# Substitutions in a minibinder against a four-helix bundle protein

Target, a four-helix bundle protein: MGSRRNYQRSQPKGESPLHILPVADKMIGFTLSTTDNPKRFPKKIRFSVTNKIQGHALAIYDYLVEANEIFPIMDDQDKADRLKLQRAALTECKKLLHMIQLSKDRGYIDSGTFDYWTKLTVDVKCMTARWYDAERKTGIPVEPAGPIPEG

Starting binder, 74 residues: QISYNEYVEAFYEAYLNGEVDDDAKEALEEFLKENLPGLPELAESVVEELRENGGMGALAKLEMFDDDDVAAYQ

Here is the predicted structure of the unmutated complex.
Amino acid sequence: MGSRRNYQRSQPKGESPLHILPVADKMIGFTLSTTDNPKRFPKKIRFSVTNKIQGHALAIYDYLVEANEIFPIMDDQDKADRLKLQRAALTECKKLLHMIQLSKDRGYIDSGTFDYWTKLTVDVKCMTARWYDAERKTGIPVEPAGPIPEG
Amino acid sequence: QISYNEYVEAFYEAYLNGEVDDDAKEALEEFLKENLPGLPELAESVVEELRENGGMGALAKLEMFDDDDVAAYQ
């Protein structure tokens, strides 16, 4: 039955929820500071660009927190739900990267801002991907009537 | 065999360490053509971005894809 803690390691090297969330906080802070500047992001693009950007950045954090709250992992459903939330965070990172590129192409930000903002977002995405990959590869043994589902 | 995610992470680390030379850029292009064969213009775009504007723009393009996307093109 082995039910108390089934995945092989607490976190891969350098990747844990405790490390990702502070990096995500830094990314969110920069995103809000950058997009709240009306000289860069004028009021006329608020509903088409600015709100979407801020929404993506905050959604990354929310999905990471929700994934982290599914712990301990007690069964296959908990594992699936936790992995789904990690993937949702990865998708939001992709969406934010697209919006950062759009912001550069439209002239809302300069190259230095683009580089730094992209770096912050990629760092969150890479750490989240390592977290996801490590947990996807490590199984929670299911007490089966049949075969292990993650097999 | 190295996955797309693993390759891109190794490339990012090499970029941060100043270790991406012309051979590494060519290897990246070949890797992308092999793993995303339906998008040959992406491979060219990533390498051209890397040559013209440096690594962060190229990395942003690479991070638009992941292992699930590569599996879909296989």

The starting binder meets a helical surface where target Leu97, Thr118 and Val122 lie among charged residues. Binder helices 1 and 4 supply most of the packing, while acidic side chains pair with target Arg87, Lys94, Lys125 and Arg130. All structures and binding outcomes here are computed rather than measured. Each variant is made from the baseline, the best design so far, and all substitutions are in the binder.

(1) Ala60→Gly/Glu63→Asp/Asp69→Asn alters helices 4 and 5. Ala60 grazes target Thr118, Glu63 lies against target Val122 and pairs with Lys125, and Asp69 pairs with target Lys94. With these substitutions present, the binder's hold is predicted to loosen greatly. No reliable binding mode emerges. Lost packing, lost charge or glycine's destabilization of the helix could each contribute.

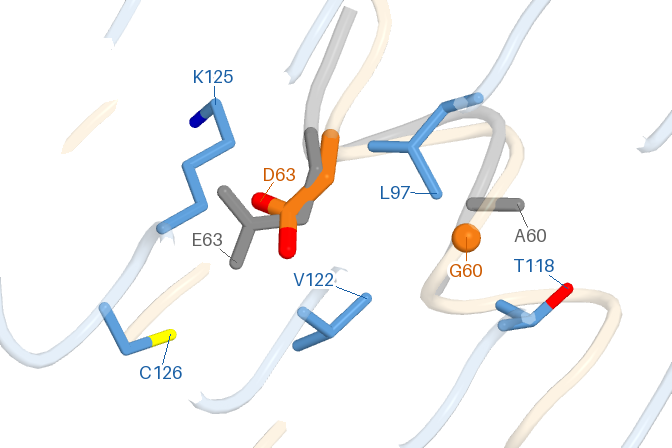
Glu63→Asp and Ala60→Gly near target Thr118, Val122 and Lys125, with old side chains gray, new ones orange and target residues blue. These views use one predicted model apiece and draw its polar contacts as dashes; the discussion ignores those that don't recur across predictions.

(2) Leu59→Tyr changes a helix 4 residue that rests on target Val122. After this substitution, the modelled binder holds on far more loosely than the baseline. Its placement becomes uncertain, perhaps because the larger, more polar ring cannot fit where leucine does.

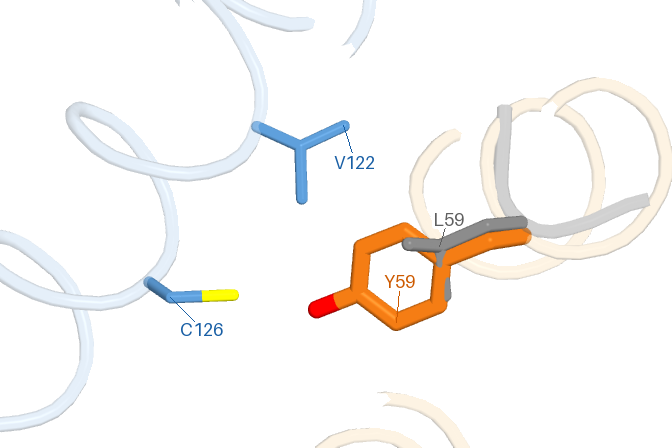
Leu59→Tyr beside target Val122 and Cys126.

(3) Glu9→Asp/Ala10→Asp/Met56→Tyr spans helices 1 and 4. Glu9 packs and pairs with target Arg130, Ala10 has no stable contact, and Met56 covers target Asp115, Thr118 and Lys119. With this set included, the binder is expected to outbind the baseline, and the set is carried forward. Asp9 keeps the salt bridge, Asp10 brushes target Tyr7, and Tyr56 covers the same patch as methionine. Binder Met64 gains contact with target Lys94, while binder Glu13 loses target Arg130. Aromatic packing or added negative charge may help, but neither is tested alone.

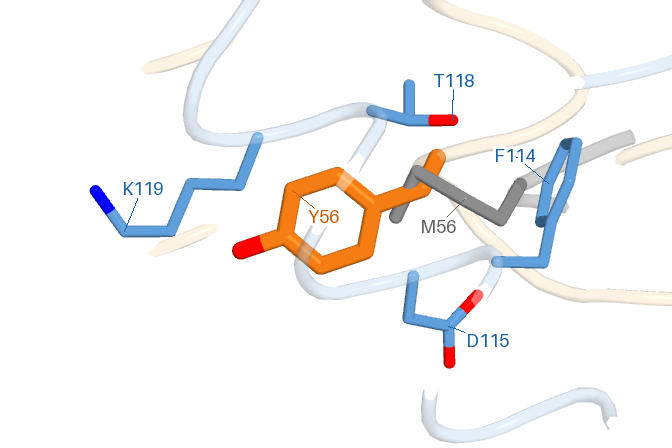
Met56→Tyr beside target Asp115, Thr118 and Lys119.

(4) Asn5→Asp changes a helix 1 residue hydrogen-bonded to target Asp133. Provided Asp5 is present, the predicted hold tightens, and this variant becomes the baseline. Asp5 has no lasting contact, but the binder shifts: its Glu6 and Asp9 engage target Arg9, and its Met64 leaves target Lys94. Repulsion from Asp133 may steer helix 1 toward the target's basic loop.

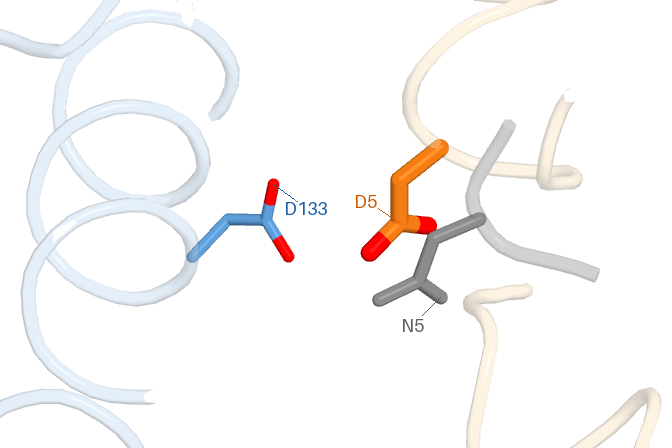
Asn5→Asp with target Asp133.

(5) Glu6→Ala/Tyr56→Val/Asp69→His affects helices 1, 4 and 5. Glu6 contacts target Arg9 and Lys137, Tyr56 covers the patch around target Thr118, and Asp69 pairs with target Lys94. After these substitutions, predicted binding is much weaker than the baseline's. Val56 retains its packing partners, but Ala6 and His69 only skim target Arg9 and Lys94, and other salt bridges to the target loop disappear. Lost charge pairing is a plausible cause.

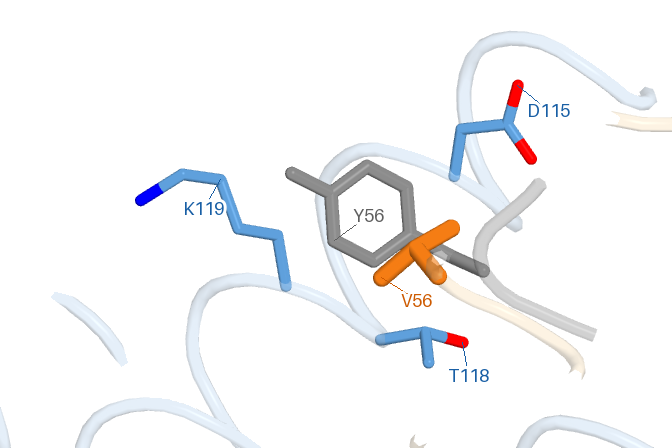
Tyr56→Val beside target Asp115, Thr118 and Lys119.

(6) Val20→Ala shortens a loop residue with no persistent target contact. As long as Ala20 is included, the binder is expected to fall far short of the baseline. The complex has no dependable arrangement. Interface contacts do not explain this, although valine may support the binder's own fold.

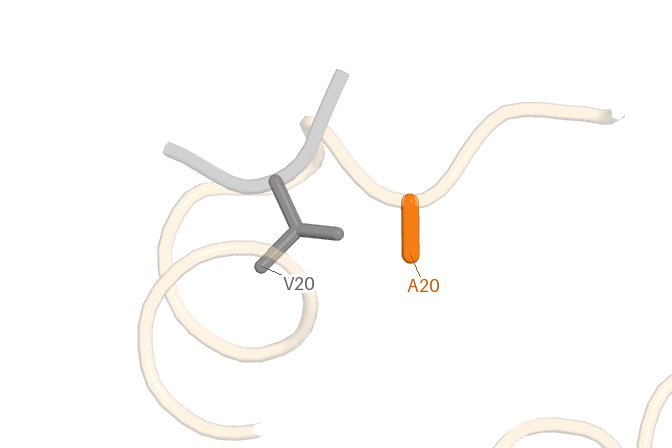
Val20→Ala, with no target residue close enough to draw.

(7) Asn53→Lys adds positive charge at a loop position that also lacks a stable target partner. With Lys53 present, the computed hold loosens sharply. The binder cannot be placed confidently, and no lost contact at this position accounts for the result.

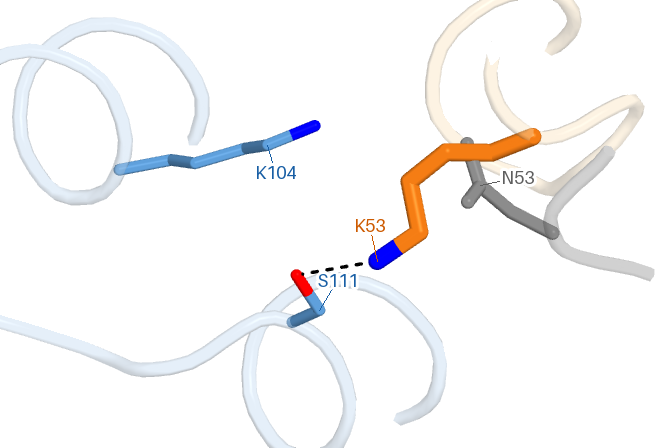
Asn53→Lys with target Lys104 and Ser111.

(8) Tyr12→Asp replaces a helix 1 ring that lies across target Val122, Asp123 and Cys126 and hydrogen-bonds to Asp123. After the substitution, the modelled grip is far looser than the baseline's. Asp12 still touches Val122 and Cys126 but loses Asp123, and the binder shifts, separating its Glu6 from target Arg9. A short carboxylate probably covers this surface poorly and repels Asp123.

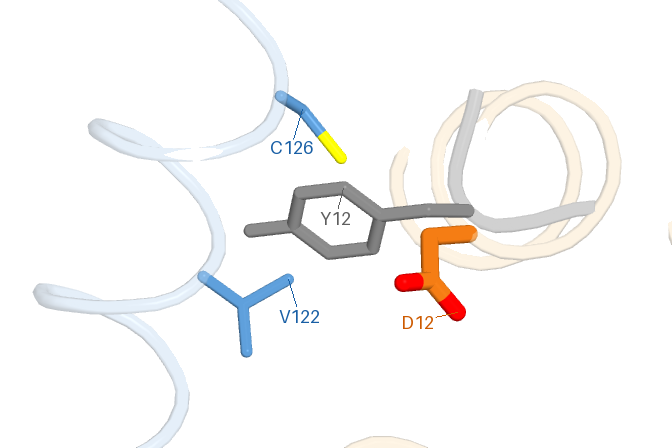
Tyr12→Asp beside target Val122 and Cys126.

(9) Leu39→Asp/Glu63→Phe/Met64→Leu alters a loop and helix 4. Leu39 has no regular target contact, Glu63 engages target Val122 and Lys125, and Met64 rests on target Leu97 and His98. With all three substitutions included, the binder is predicted to underperform the baseline badly. Phe63 gives up the salt bridge and adds target Cys126, Leu64 trades target Leu97 for Lys94, and Asp39 finds no partner. These contacts do not identify a cause, and the charge at position 39 might instead disturb the binder's fold.

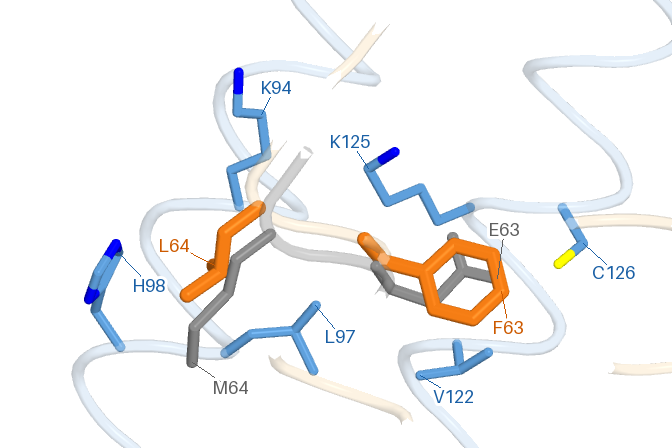
Glu63→Phe and Met64→Leu near target Lys94, Leu97, His98, Val122, Lys125 and Cys126.

(10) Asp69→Leu replaces the helix 5 partner of target Lys94. Provided Leu69 is present, the predicted hold weakens greatly, with no well-defined complex. Leucine cannot form the salt bridge, and together with the asparagine and histidine variants this suggests that negative charge matters here.

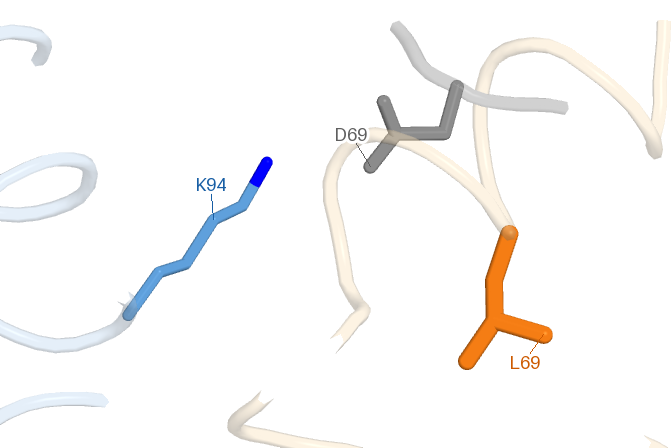
Asp69→Leu beside target Lys94.

(11) Glu63→Lys/Phe65→Ile reverses the charge paired with target Lys125 and changes a loop residue that lightly touches target Lys94 and Lys125. After both substitutions, the binder is computed to hold on much more loosely than the baseline. Its orientation is unresolved. Repulsion between Lys63 and target Lys125 is plausible, though Ile65 may contribute.

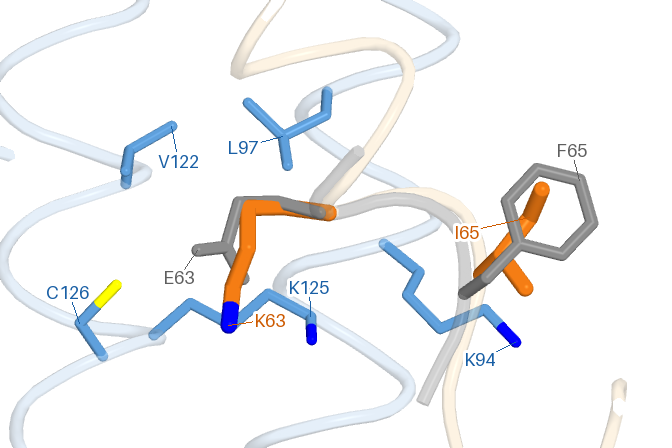
Glu63→Lys and Phe65→Ile near target Lys94, Val122 and Lys125.

(12) Glu30→His/Ala60→Leu changes a helix 2 residue without a stable target contact and a helix 4 residue that grazes target Leu97 and Thr118. As long as this pair is included, expected binding lies far below the baseline's. No convincing complex forms in the model. Leucine may crowd the interface, but its effect cannot be separated from that of His30.

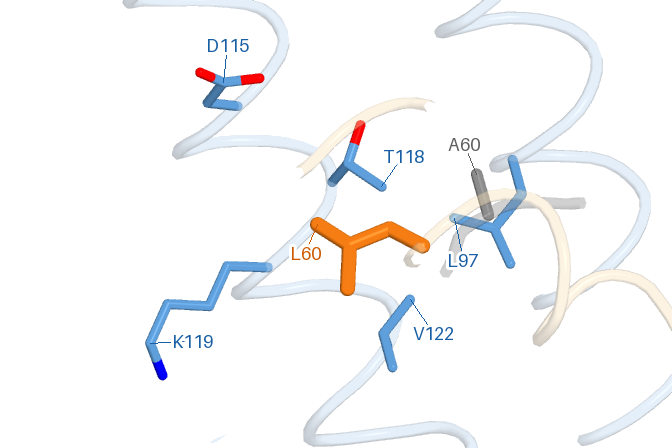
Ala60→Leu near target Leu97, Thr118 and Val122.

(13) Asp9→Arg reverses a helix 1 charge paired with target Arg9, Lys13 and Arg130. With arginine present, the predicted hold loosens markedly. The new side chain pairs with target Asp133 and lies against Cys126 and the like-charged Arg130. The binder shifts, and its Glu6 loses target Arg9. The new salt bridge apparently cannot replace an acid within this basic cluster.

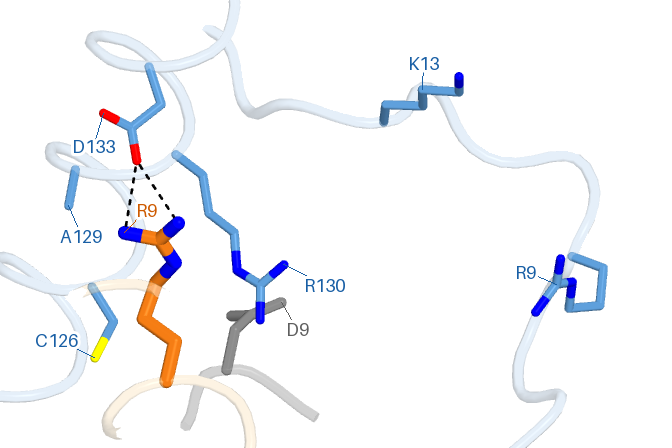
Binder Asp9→Arg among target Arg9, Lys13, Arg130 and Asp133.

(14) Glu63→Arg changes only the helix 4 residue that meets target Val122 and pairs with Lys125. After this substitution, modelled binding is far weaker than the baseline's, and no trustworthy placement results. As with lysine, a positive charge beside target Lys125 is the likely difficulty.

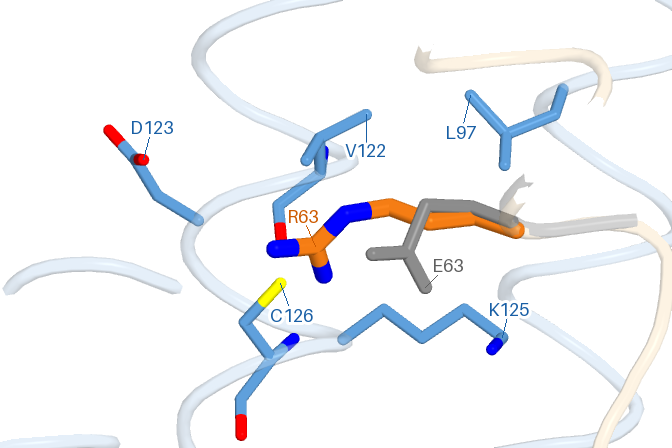
Glu63→Arg near target Val122, Lys125 and Cys126.

(15) Tyr15→Phe/Glu63→Phe removes a hydroxyl from a helix 1 residue with no lasting target contact and again replaces the acid facing target Val122 and Lys125. With both included, the binder is predicted to outbind the baseline by a wide margin, and both are carried forward. Phe15 stays off the target. Phe63 keeps the packing and the backbone hydrogen bond to target Lys125 while adding Cys126. Binder Phe65 gains a backbone hydrogen bond to Lys125, and binder Asp9 replaces Tyr12 against Cys126. Aromatic packing may outweigh the lost salt bridge, although Phe15 could also contribute. The decline in variant 9 therefore probably involves Asp39 or Leu64.

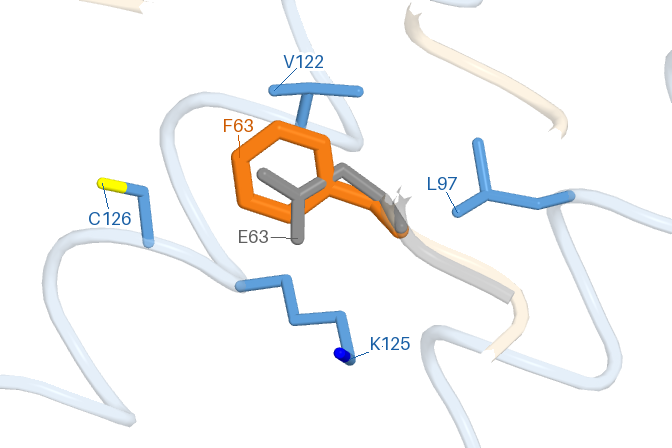
Glu63→Phe near target Leu97, Val122, Lys125 and Cys126.

(16) Glu6→Val/Leu16→Pro alters helix 1, where Glu6 engages target Arg9 and Lys137 and Leu16 just reaches target Lys119. Provided both substitutions are present, the computed hold loosens greatly. The binder shifts, Val6 only brushes target Tyr7, and Pro16 has no stable partner. Both the loss of glutamate's contacts and helix distortion by proline are possible causes.

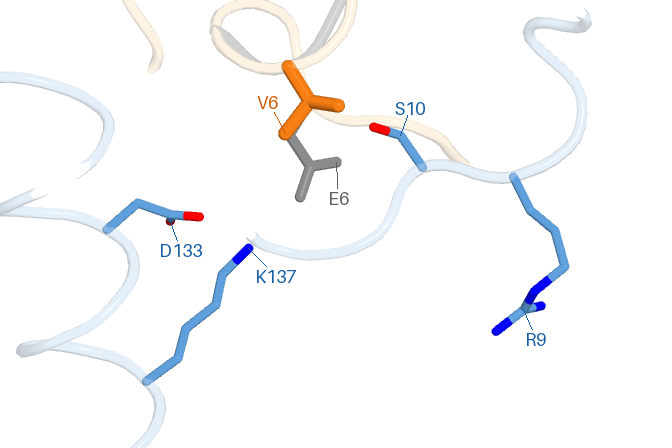
Glu6→Val with target Arg9, Asp133 and Lys137.

(17) Glu6→Tyr/Ala60→His replaces the same glutamate, which also sits near target Asp133, and the alanine that skims target Leu97, Phe114 and Thr118. After these substitutions, the binder is predicted to hold on more loosely than the baseline. Tyr6 lies against target Arg9 and Pro12 and hydrogen-bonds to Asp133. His60 packs among target Leu97, Gln101, Phe114 and Thr118 and bonds to the Leu97 backbone. These gains may not repay the lost salt bridge to target Lys137, or the loss of binder Phe65's bond to target Lys125 and binder Asp66's packing against target Lys94.

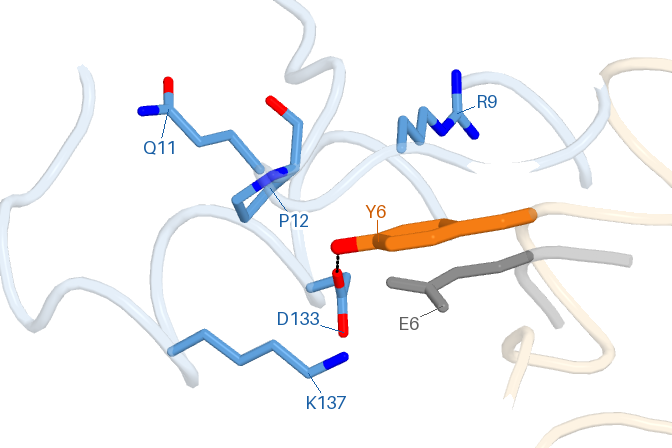
Glu6→Tyr with target Arg9, Pro12, Asp133 and Lys137.

The best design overall is variant 15, which carries Asn5→Asp/Glu9→Asp/Ala10→Asp/Tyr15→Phe/Met56→Tyr/Glu63→Phe. It is predicted to bind far better than the starting binder, and its interface is modelled with confidence.

Final sequence: QISYDEYVDDFYEAFLNGEVDDDAKEALEEFLKENLPGLPELAESVVEELRENGGYGALAKLFMFDDDDVAAYQ

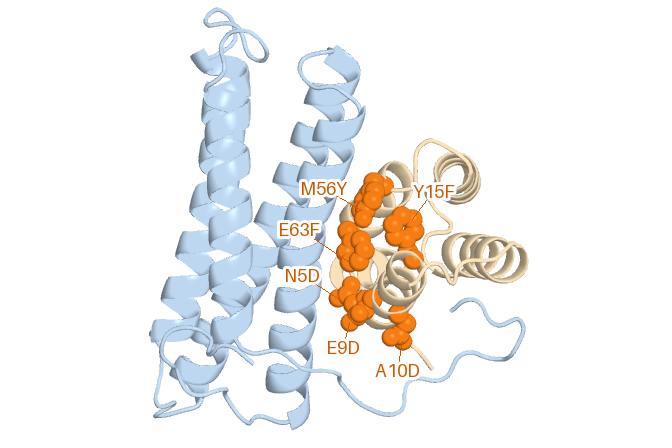
The final complex, with the target pale blue, the binder pale orange and side chains that differ from the start as orange spheres.

The predictions favor a nonpolar and aromatic center flanked by acids. In the center, binder Tyr12 and Phe63 cover the surface around target Val122, binder Tyr56 rests on target Asp115 and Lys119, and binder Met64 meets target Leu97 and His98. On one flank, binder Glu6, Asp9, Asp10 and Glu13 engage the basic group of target Arg9, Lys13, Arg130 and Lys137, and aspartate is preferred to asparagine at binder position 5. On the other, binder Asp66 and Asp69 pair with target Lys94, and binder Asp68 with target Arg87.

The predictions disfavor positive charge at binder positions 9 and 63, loss of the acid at 69, aspartate at 12 and tyrosine at 59. Keeping binder Glu6 and Ala60 also appears preferable, though that evidence comes only from combined substitutions. Positions without stable target contacts still need care, since Val20→Ala and Asn53→Lys each sharply weaken predicted binding.